The target was a ketosteroid isomerase-like protein from Actinomycetes. The site was a largely hydrophobic surface where strands, a short stretch of helix and the C-terminal tail came together. The binder was a 63-residue minibinder with two helices. All structures and binding effects described here were computed, and none was measured.

Target sequence: MPSNDVQELLDRAAITDTLYRIARAMDSKDWDLLAAGYTEDAQGDYVNAAASGRTEIVEGTRAFLGSLDATHHAVHNIEVSIDGDVATTHATMTAQHVRGGEQFLLGGTYDDTFRRTEQGWQISNRRIRGLWSTGDPAVLTVPVS

Starting binder: MLEADLSGVKDPKARELIIKAMRMANEVLEKIERGEEPREKLEKKYSLLKFPFGMLMAYFSHN

Here is the predicted structure of the unmutated complex.
């Protein structure tokens, strides 16, 4: 149906915008905007660890990134697959981390699951994996209470 | 207790950060297991320390 094809294009655009908005939220340290990109029950999938729920994801991200002087998350090579009210994406990303004039740069992937909600397309699962990095890992911080 | 498979983590500074993050989180988990108070404060602290451990593992565990 032509209306189904148009809806898929609209959904693809909205999902892509959500990925960009989440990246902007992190780089602008807008934690309310970041929270808006996730479902309440969202899961973070990291090696040997997981984040359970939007609150944990947002508070953890704030702790991990919030003390840096700057970050820049660029999301690219986005592939979207839509099945009704669920979508999956694969993307590559680069994340620049800056502290005290030093930088650490990560290249990696986001593999995300989205759900269509009343608030729009929100991430319900985000898998993060690094592929390469450069710079001094000491730029990254382990938060203390 | 958190454990790390560091076999895929080549950078020595990255390994040191991961071990530090793991140790800090596990120290809080030990306090929780001992029944130290206030429990809600300790659980939040554990969550906040577990998160960077996960991110560092995600960042650096590649072959």
């Amino acid at each position: 149906m032509p209306s189904n094809d148009v809806q898929e294009l609209l959904d693809r655009a909205a999902i892509t915008d959500t990925l960009y908005r989440i990246a902007r939220a992190m780089d602008s340290k807008d934690w309310d905007l970041l929270a808006a990109g996730y479902t309440e029950d969202a899961q973070g999938d990291y090696v040997n660890a997981a984040a359970s729920g939007r609150t944990e994801i947002v508070e953890g991200t704030r702790a991990f990134l919030g003390s840096l002087d700057a970050t820049h998350h660029a999301v690219h090579n986005i592939e979207v697959s839509i099945d009704g009210d669920v979508a999956t994406t694969h993307a590559t990303m680069t994340a620049q981390h800056v502290r005290g004039g030093e930088q650490f740069l990560l290249g990696g992937t986001y593999d995300d699951t989205f759900r269509r909600t009343e608030q729009g397309w929100q991430i319900s699962n985000r898998r993060i994996r690094g592929l390469w990095s450069t710079g001094d890992p000491a730029v990254l911080t382990v938060p203390v209470s | 207790m958190l454990e790390a498979d560091l076999s895929g983590v080549k950078d020595p500074k990255a390994r040191e950060l991961i071990i530090k993050a793991m140790r800090m989180a596990n120290e809080v988990l030990e306090k929780i297991e001992r029944g130290e108070e206030p429990r809600e404060k300790l659980e939040k602290k554990y969550s906040l320390l577990k998160f960077p451990f996960g991110m560092l593992m995600a960042y650096f565990s590649h072959n």

The binder's second helix made most of the contacts, facing target residues such as Y46, F64, F104 and L140, while its first helix lay along the target's tail. This design was the first parent sequence, meaning the best so far, against which a variant was compared.

The first variant combined A58T and Y59R in the second helix, and was a far poorer predicted binder. No reliable pose emerged. Binder A58 had rested against target Y46 and I128, while binder Y59 had sat among target F64, H97, F104, L106 and L140. A branched side chain at 58 or a charge at 59 may have fitted badly, but their effects could not be separated.

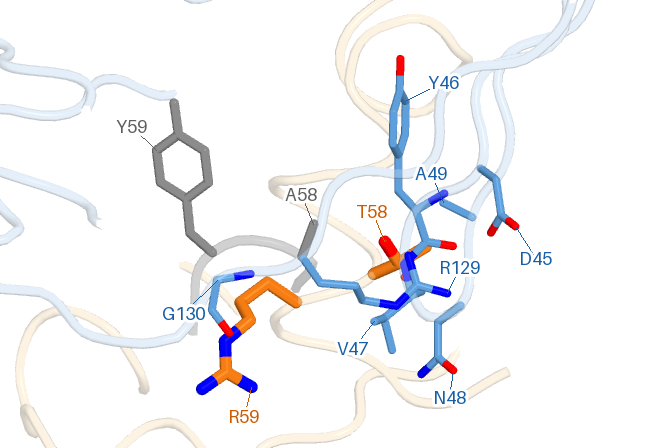
A58T and Y59R laid onto the parent's pose near target Y46, V47 and G130, with old side chains gray, new ones orange and target residues blue. Dashes in these pictures mark polar contacts in a single prediction; the text counts only contacts that most of the models share.

F51N, in the same helix, also gave a far poorer predicted binder, with no dependable placement. The phenylalanine had nestled among target Y46, A51, I57, G60, T61 and F64. A small, polar asparagine probably could not fill that mostly nonpolar hollow.

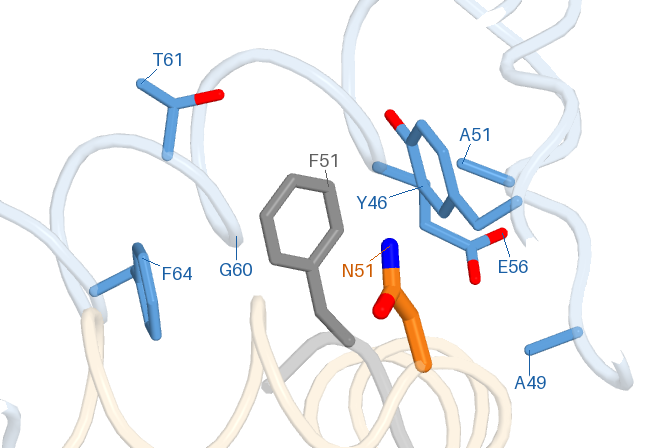
F51N laid onto the parent's pose near target Y46, A51 and F64.

With A4Y, in the N-terminal loop, the variant was a poorer predicted binder. Alanine had just brushed target N48, and tyrosine found no lasting partner. Binder F51 lost target F64 and binder F53 lost target A49, suggesting a subtle shift in seating.

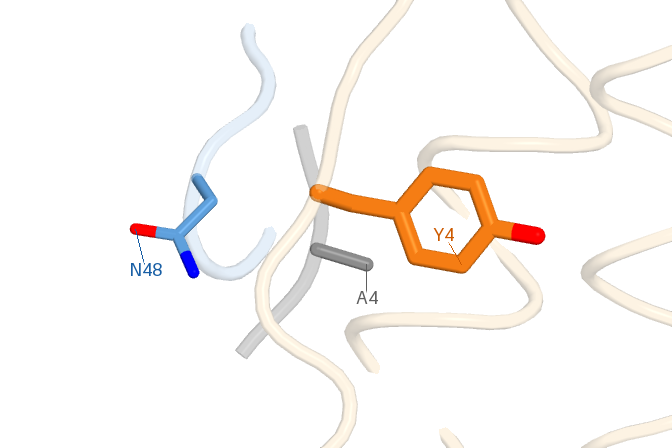
A4Y beside target N48.

Pairing D5A with A58R produced a far poorer predicted binder that could not be placed reliably. Binder D5, in the loop, had only grazed target N48, whereas A58 had hydrogen-bonded backbone to backbone with target G130. Arginine crowding that close approach seemed the likelier cause, though neither swap was tried alone.

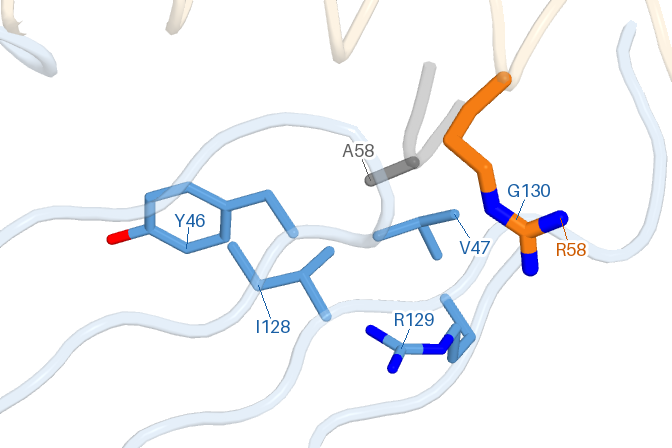
A58R near target Y46, I128 and G130.

K45Y and L49I, both in the second helix, together made a poorer predicted binder. Tyrosine lost lysine's faint contact with target S145, and isoleucine, like leucine, merely skimmed target P143. Binder M57 gained target N48 while binder F51 lost target F64, small changes that left the result largely unexplained.

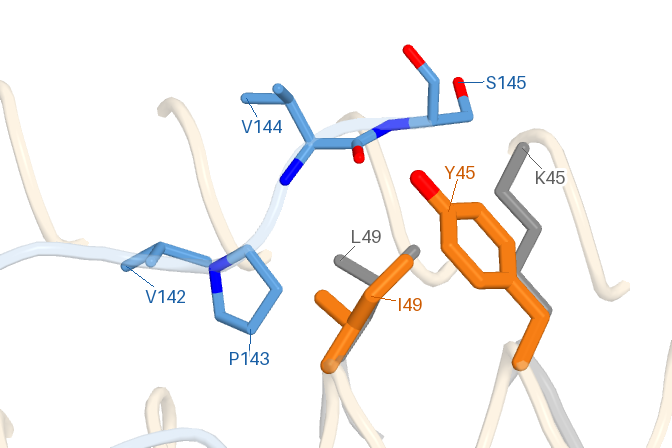
K45Y and L49I near target P143 and S145.

The L56Q variant was a far poorer predicted binder. Leucine had reached from the second helix to both target F64 and L140, and with glutamine no credible pose remained. Burying an amide between those greasy side chains would probably cost water contacts with little in return.

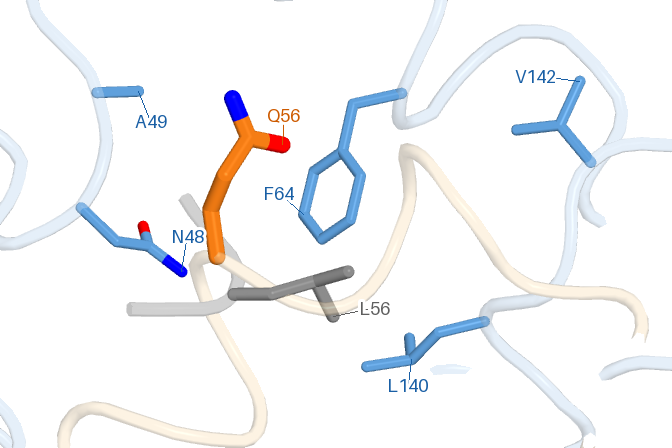
L56Q near target F64 and L140.

Next came Y59F, a poorer predicted binder. The ring still met target F64, H97, L106 and L140, but removing the hydroxyl removed the hydrogen bond to H97. Contact with target F104 went too, as did binder F51's contact with target A51. The hydroxyl likely helped hold the ring in position.

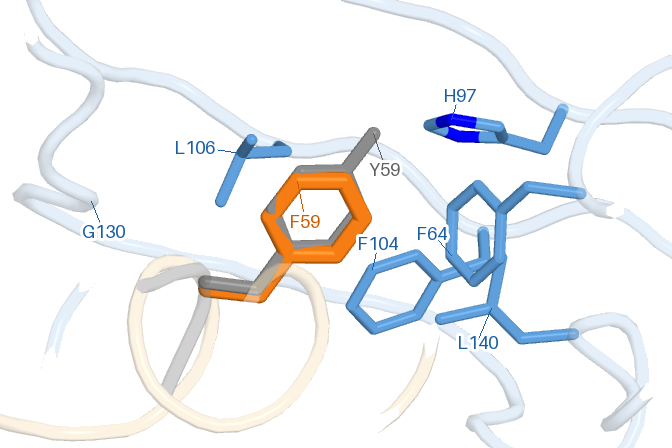
Y59F among target F64, H97, F104 and L106.

K50L with F60V, both in the second helix, yielded a far poorer predicted binder, without a trustworthy pose. Binder K50 had formed a salt bridge with target E56, and binder F60 had covered target F104, P137 and L140. Losing the charge, the ring or both could have been responsible.

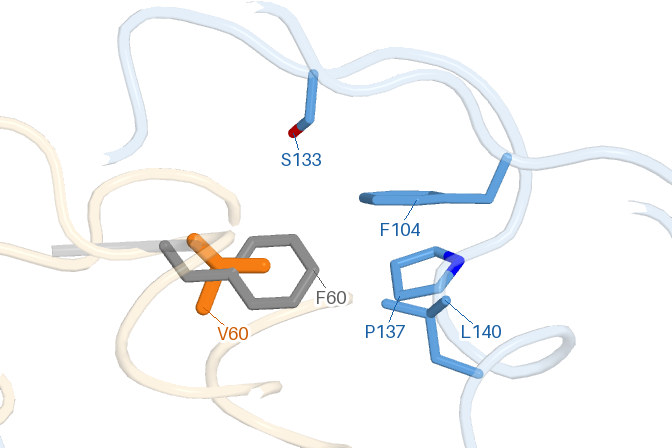
F60V near target F104, P137 and L140.

Combining L17Y in the first helix with F60I likewise gave a far poorer predicted binder, whose placement was uncertain. Both original side chains had leaned on target P137. This result and the last hinted that branched aliphatic residues could not replace the ring at 60, although each came with another swap.

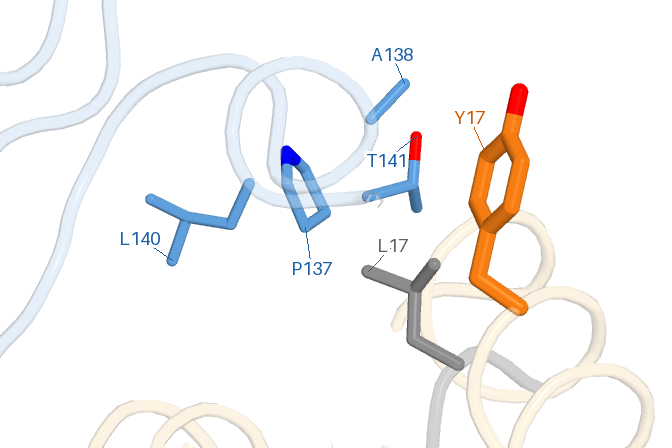
L17Y near target P137 and T141.

D11E in the loop and K44E in the second helix left the variant about equal to the parent sequence as a predicted binder. Binder E11 still only grazed target P137, and binder E44 gave up a marginal contact with target E59. Binder P52 also lost target F64. The swapped positions were probably too peripheral for these changes to matter much.

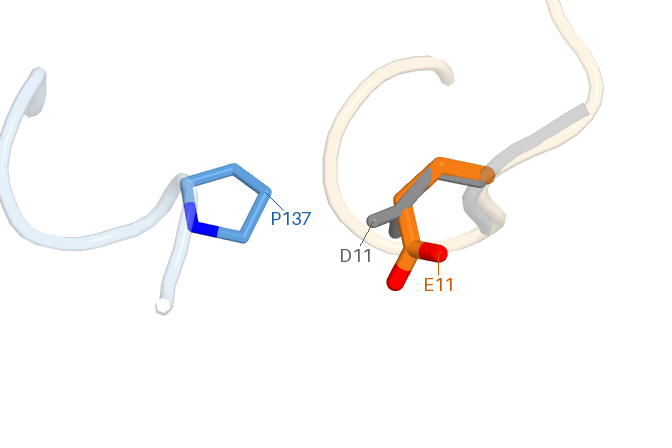
D11E beside target P137.

The variant carrying Y59S and F60Y was a poorer predicted binder. Serine kept only target F104 from the old tyrosine's neighbors, though its backbone gained a hydrogen bond to target S133. The new tyrosine at 60 retained target F104 and P137 but lost L140. Fresh contacts with the target's tail apparently did not make up for the emptier pocket and contacts lost along the second helix.

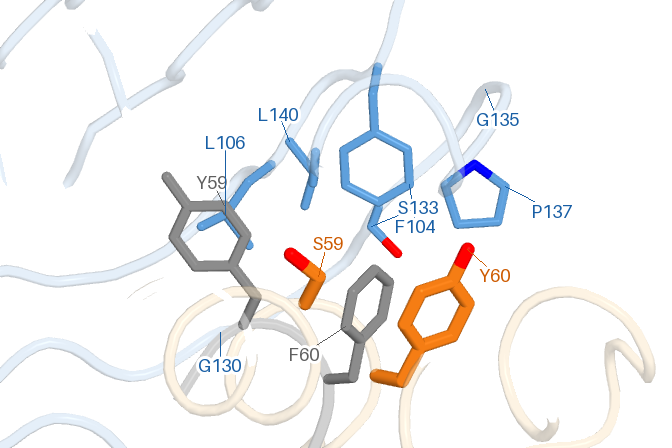
Y59S and F60Y near target F104, S133 and L140.

H62W, in the C-terminal loop, made neither a better nor a poorer predicted binder. Tryptophan lay against target G130, L131 and W132 as histidine had, but lacked its hydrogen bond to the L131 backbone. The larger ring may have offset that loss.

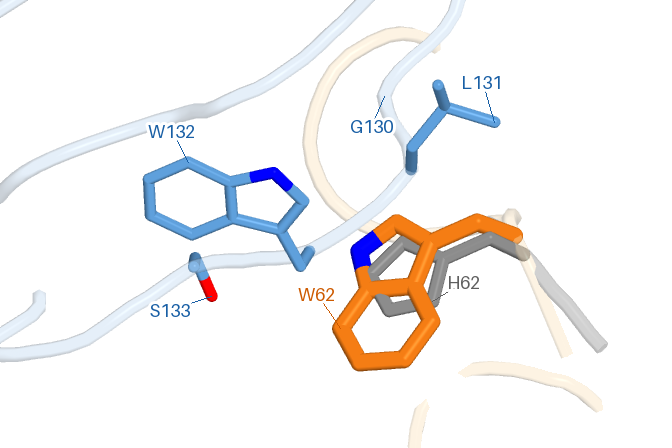
H62W beside target G130, L131 and W132.

M57Y, in the second helix, resulted in a poorer predicted binder. Tyrosine kept methionine's contact with target V47 and added N48. However, binder P52, A58 and S61 lost target F64, I128 and V47, respectively, so the rigid ring may have nudged the helix out of place.

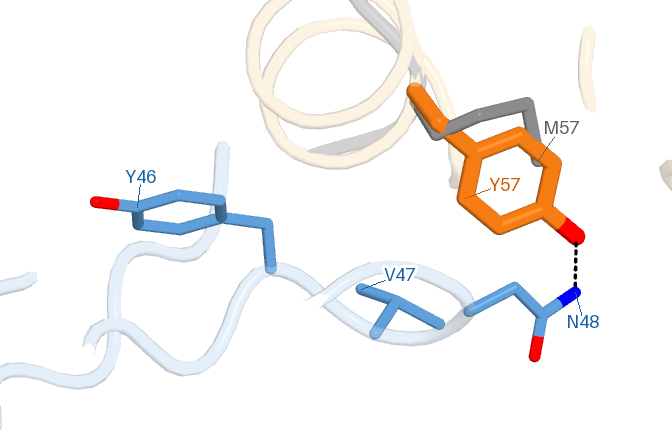
M57Y beside target V47 and N48.

A21M in the first helix, together with A58S, gave a far better predicted binder. Methionine made no persistent target contact, where alanine had brushed V142. Serine kept the backbone bond to target G130 and traded alanine's nonpolar contacts for hydrogen bonds to the backbones of target V47 and I128. A small hydroxyl plausibly satisfied these polar groups without crowding them, though the gain belonged to the pair. Elsewhere, binder D5's backbone bonded to target N48 and the first helix gained tail contacts, while binder P52 and S61 lost target F64 and V47. Both swaps were carried into the new parent sequence.

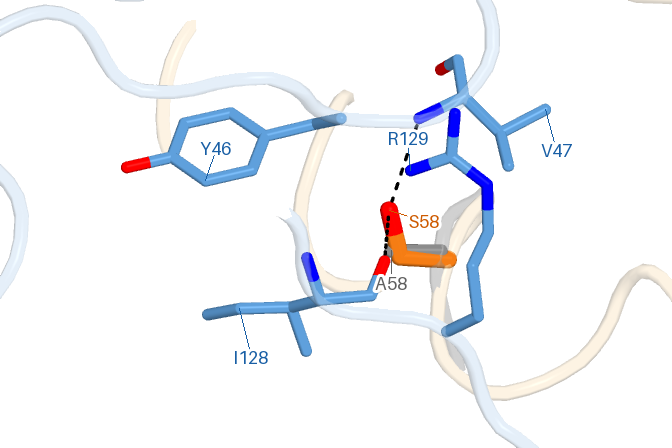
A58S near target Y46, V47 and I128.

On that background, P52I made a better predicted binder. Proline had been touching target V142, and isoleucine reached both V142 and F64. It probably filled the gap more fully, and its backbone NH, which proline lacks, could support the second helix. Binder K45 gained a hydrogen bond to the target S145 backbone, while the salt bridge from binder K50 to target E56 disappeared. This swap joined the parent sequence.

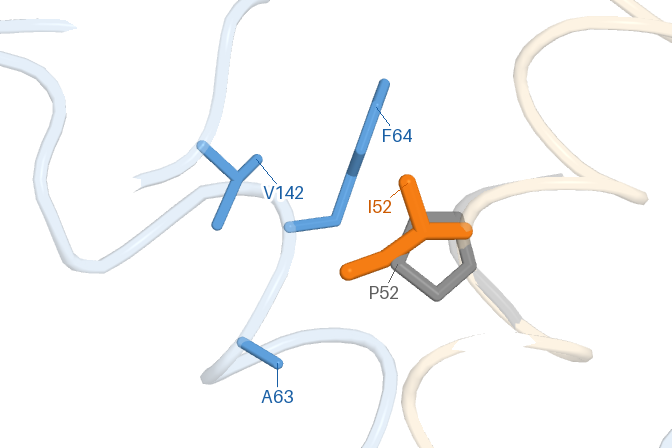
P52I near target F64 and V142.

A14Y, in the first helix, was a poorer predicted binder. Tyrosine kept alanine's contact with target P137, reached F104 and hydrogen-bonded to S133. Yet binder F60 lost target P137 and binder F53 lost target A49, so the new ring may have intruded on space that F60 already used well.

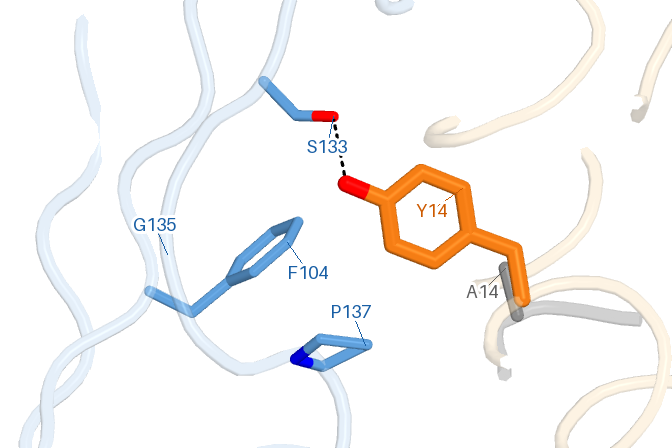
A14Y near target F104, S133 and P137.

Y59N with S61A also came out as a poorer predicted binder. Asparagine still touched target F104, L106 and L140 but reached neither F64 nor H97, and binder I52 and L56 lost F64 as well. Loop position 61 stayed marginal with either side chain, making the missing tyrosine the likelier cause.

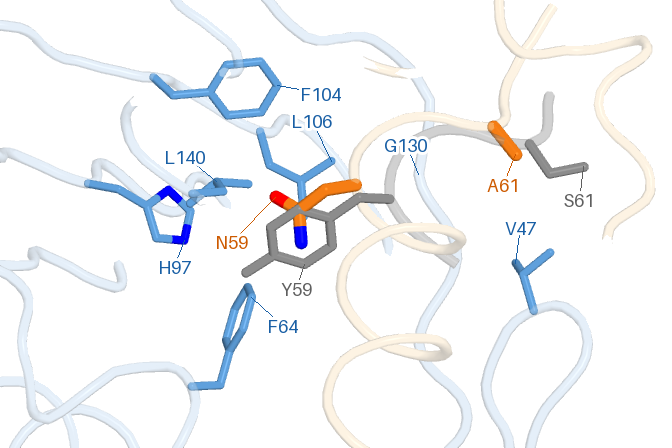
Y59N and S61A near target V47, F64 and H97.

When Y59N was paired with G54A, the result was a far poorer predicted binder. Asparagine again missed target F64 and H97, despite a new backbone hydrogen bond to target S133. Alanine pressed against target Y46, which glycine in the second helix had only approached. Binder K50 regained its salt bridge, but binder D5, L17 and F53 lost contacts. The steeper drop than with S61A suggested little room for a methyl group at 54.

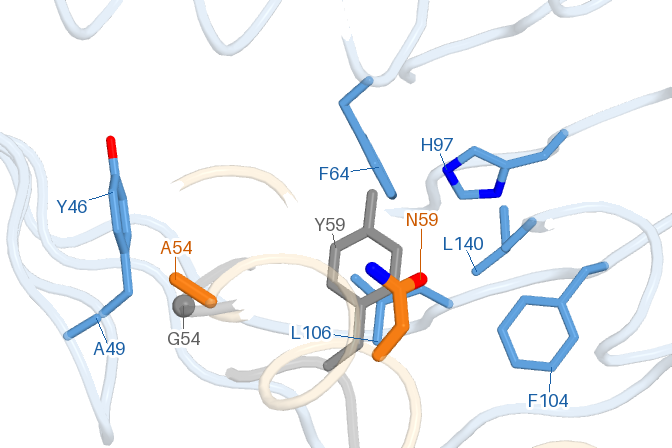
Y59N and G54A near target Y46, F64 and H97.

The best design overall carried A21M, P52I and A58S. It was a far better predicted binder than the starting design, with a confidently modelled interface.

Final binder: MLEADLSGVKDPKARELIIKMMRMANEVLEKIERGEEPREKLEKKYSLLKFIFGMLMSYFSHN

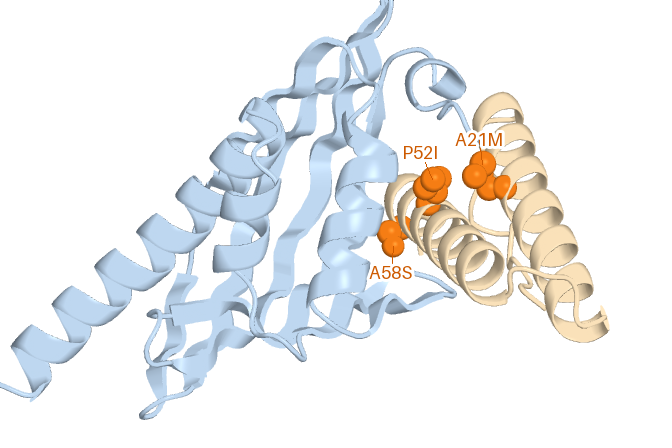
The final complex, with the target pale blue, the binder pale orange and side chains that differ from the start as orange spheres.

Taken together, the predictions favored a hydrophobic face on the binder's second helix: phenylalanine at 51 near target Y46 and I57, isoleucine at 52 and leucine at 56 against target F64, and tyrosine at 59, filling its pocket and hydrogen-bonding to target H97. With less certainty, since these were changed only in pairs, they favored phenylalanine at 60 over target F104 and P137, glycine at 54, and a small serine at 58 bonding to the target backbone, the last accompanied by methionine at 21. Binder positions 11, 44 and 62 tolerated the swaps tried. The predictions argued against polar replacements at 51 and 56, against giving up the tyrosine at 59, and against tyrosine at 4, 14 or 57, where added bulk came with the loss of existing contacts.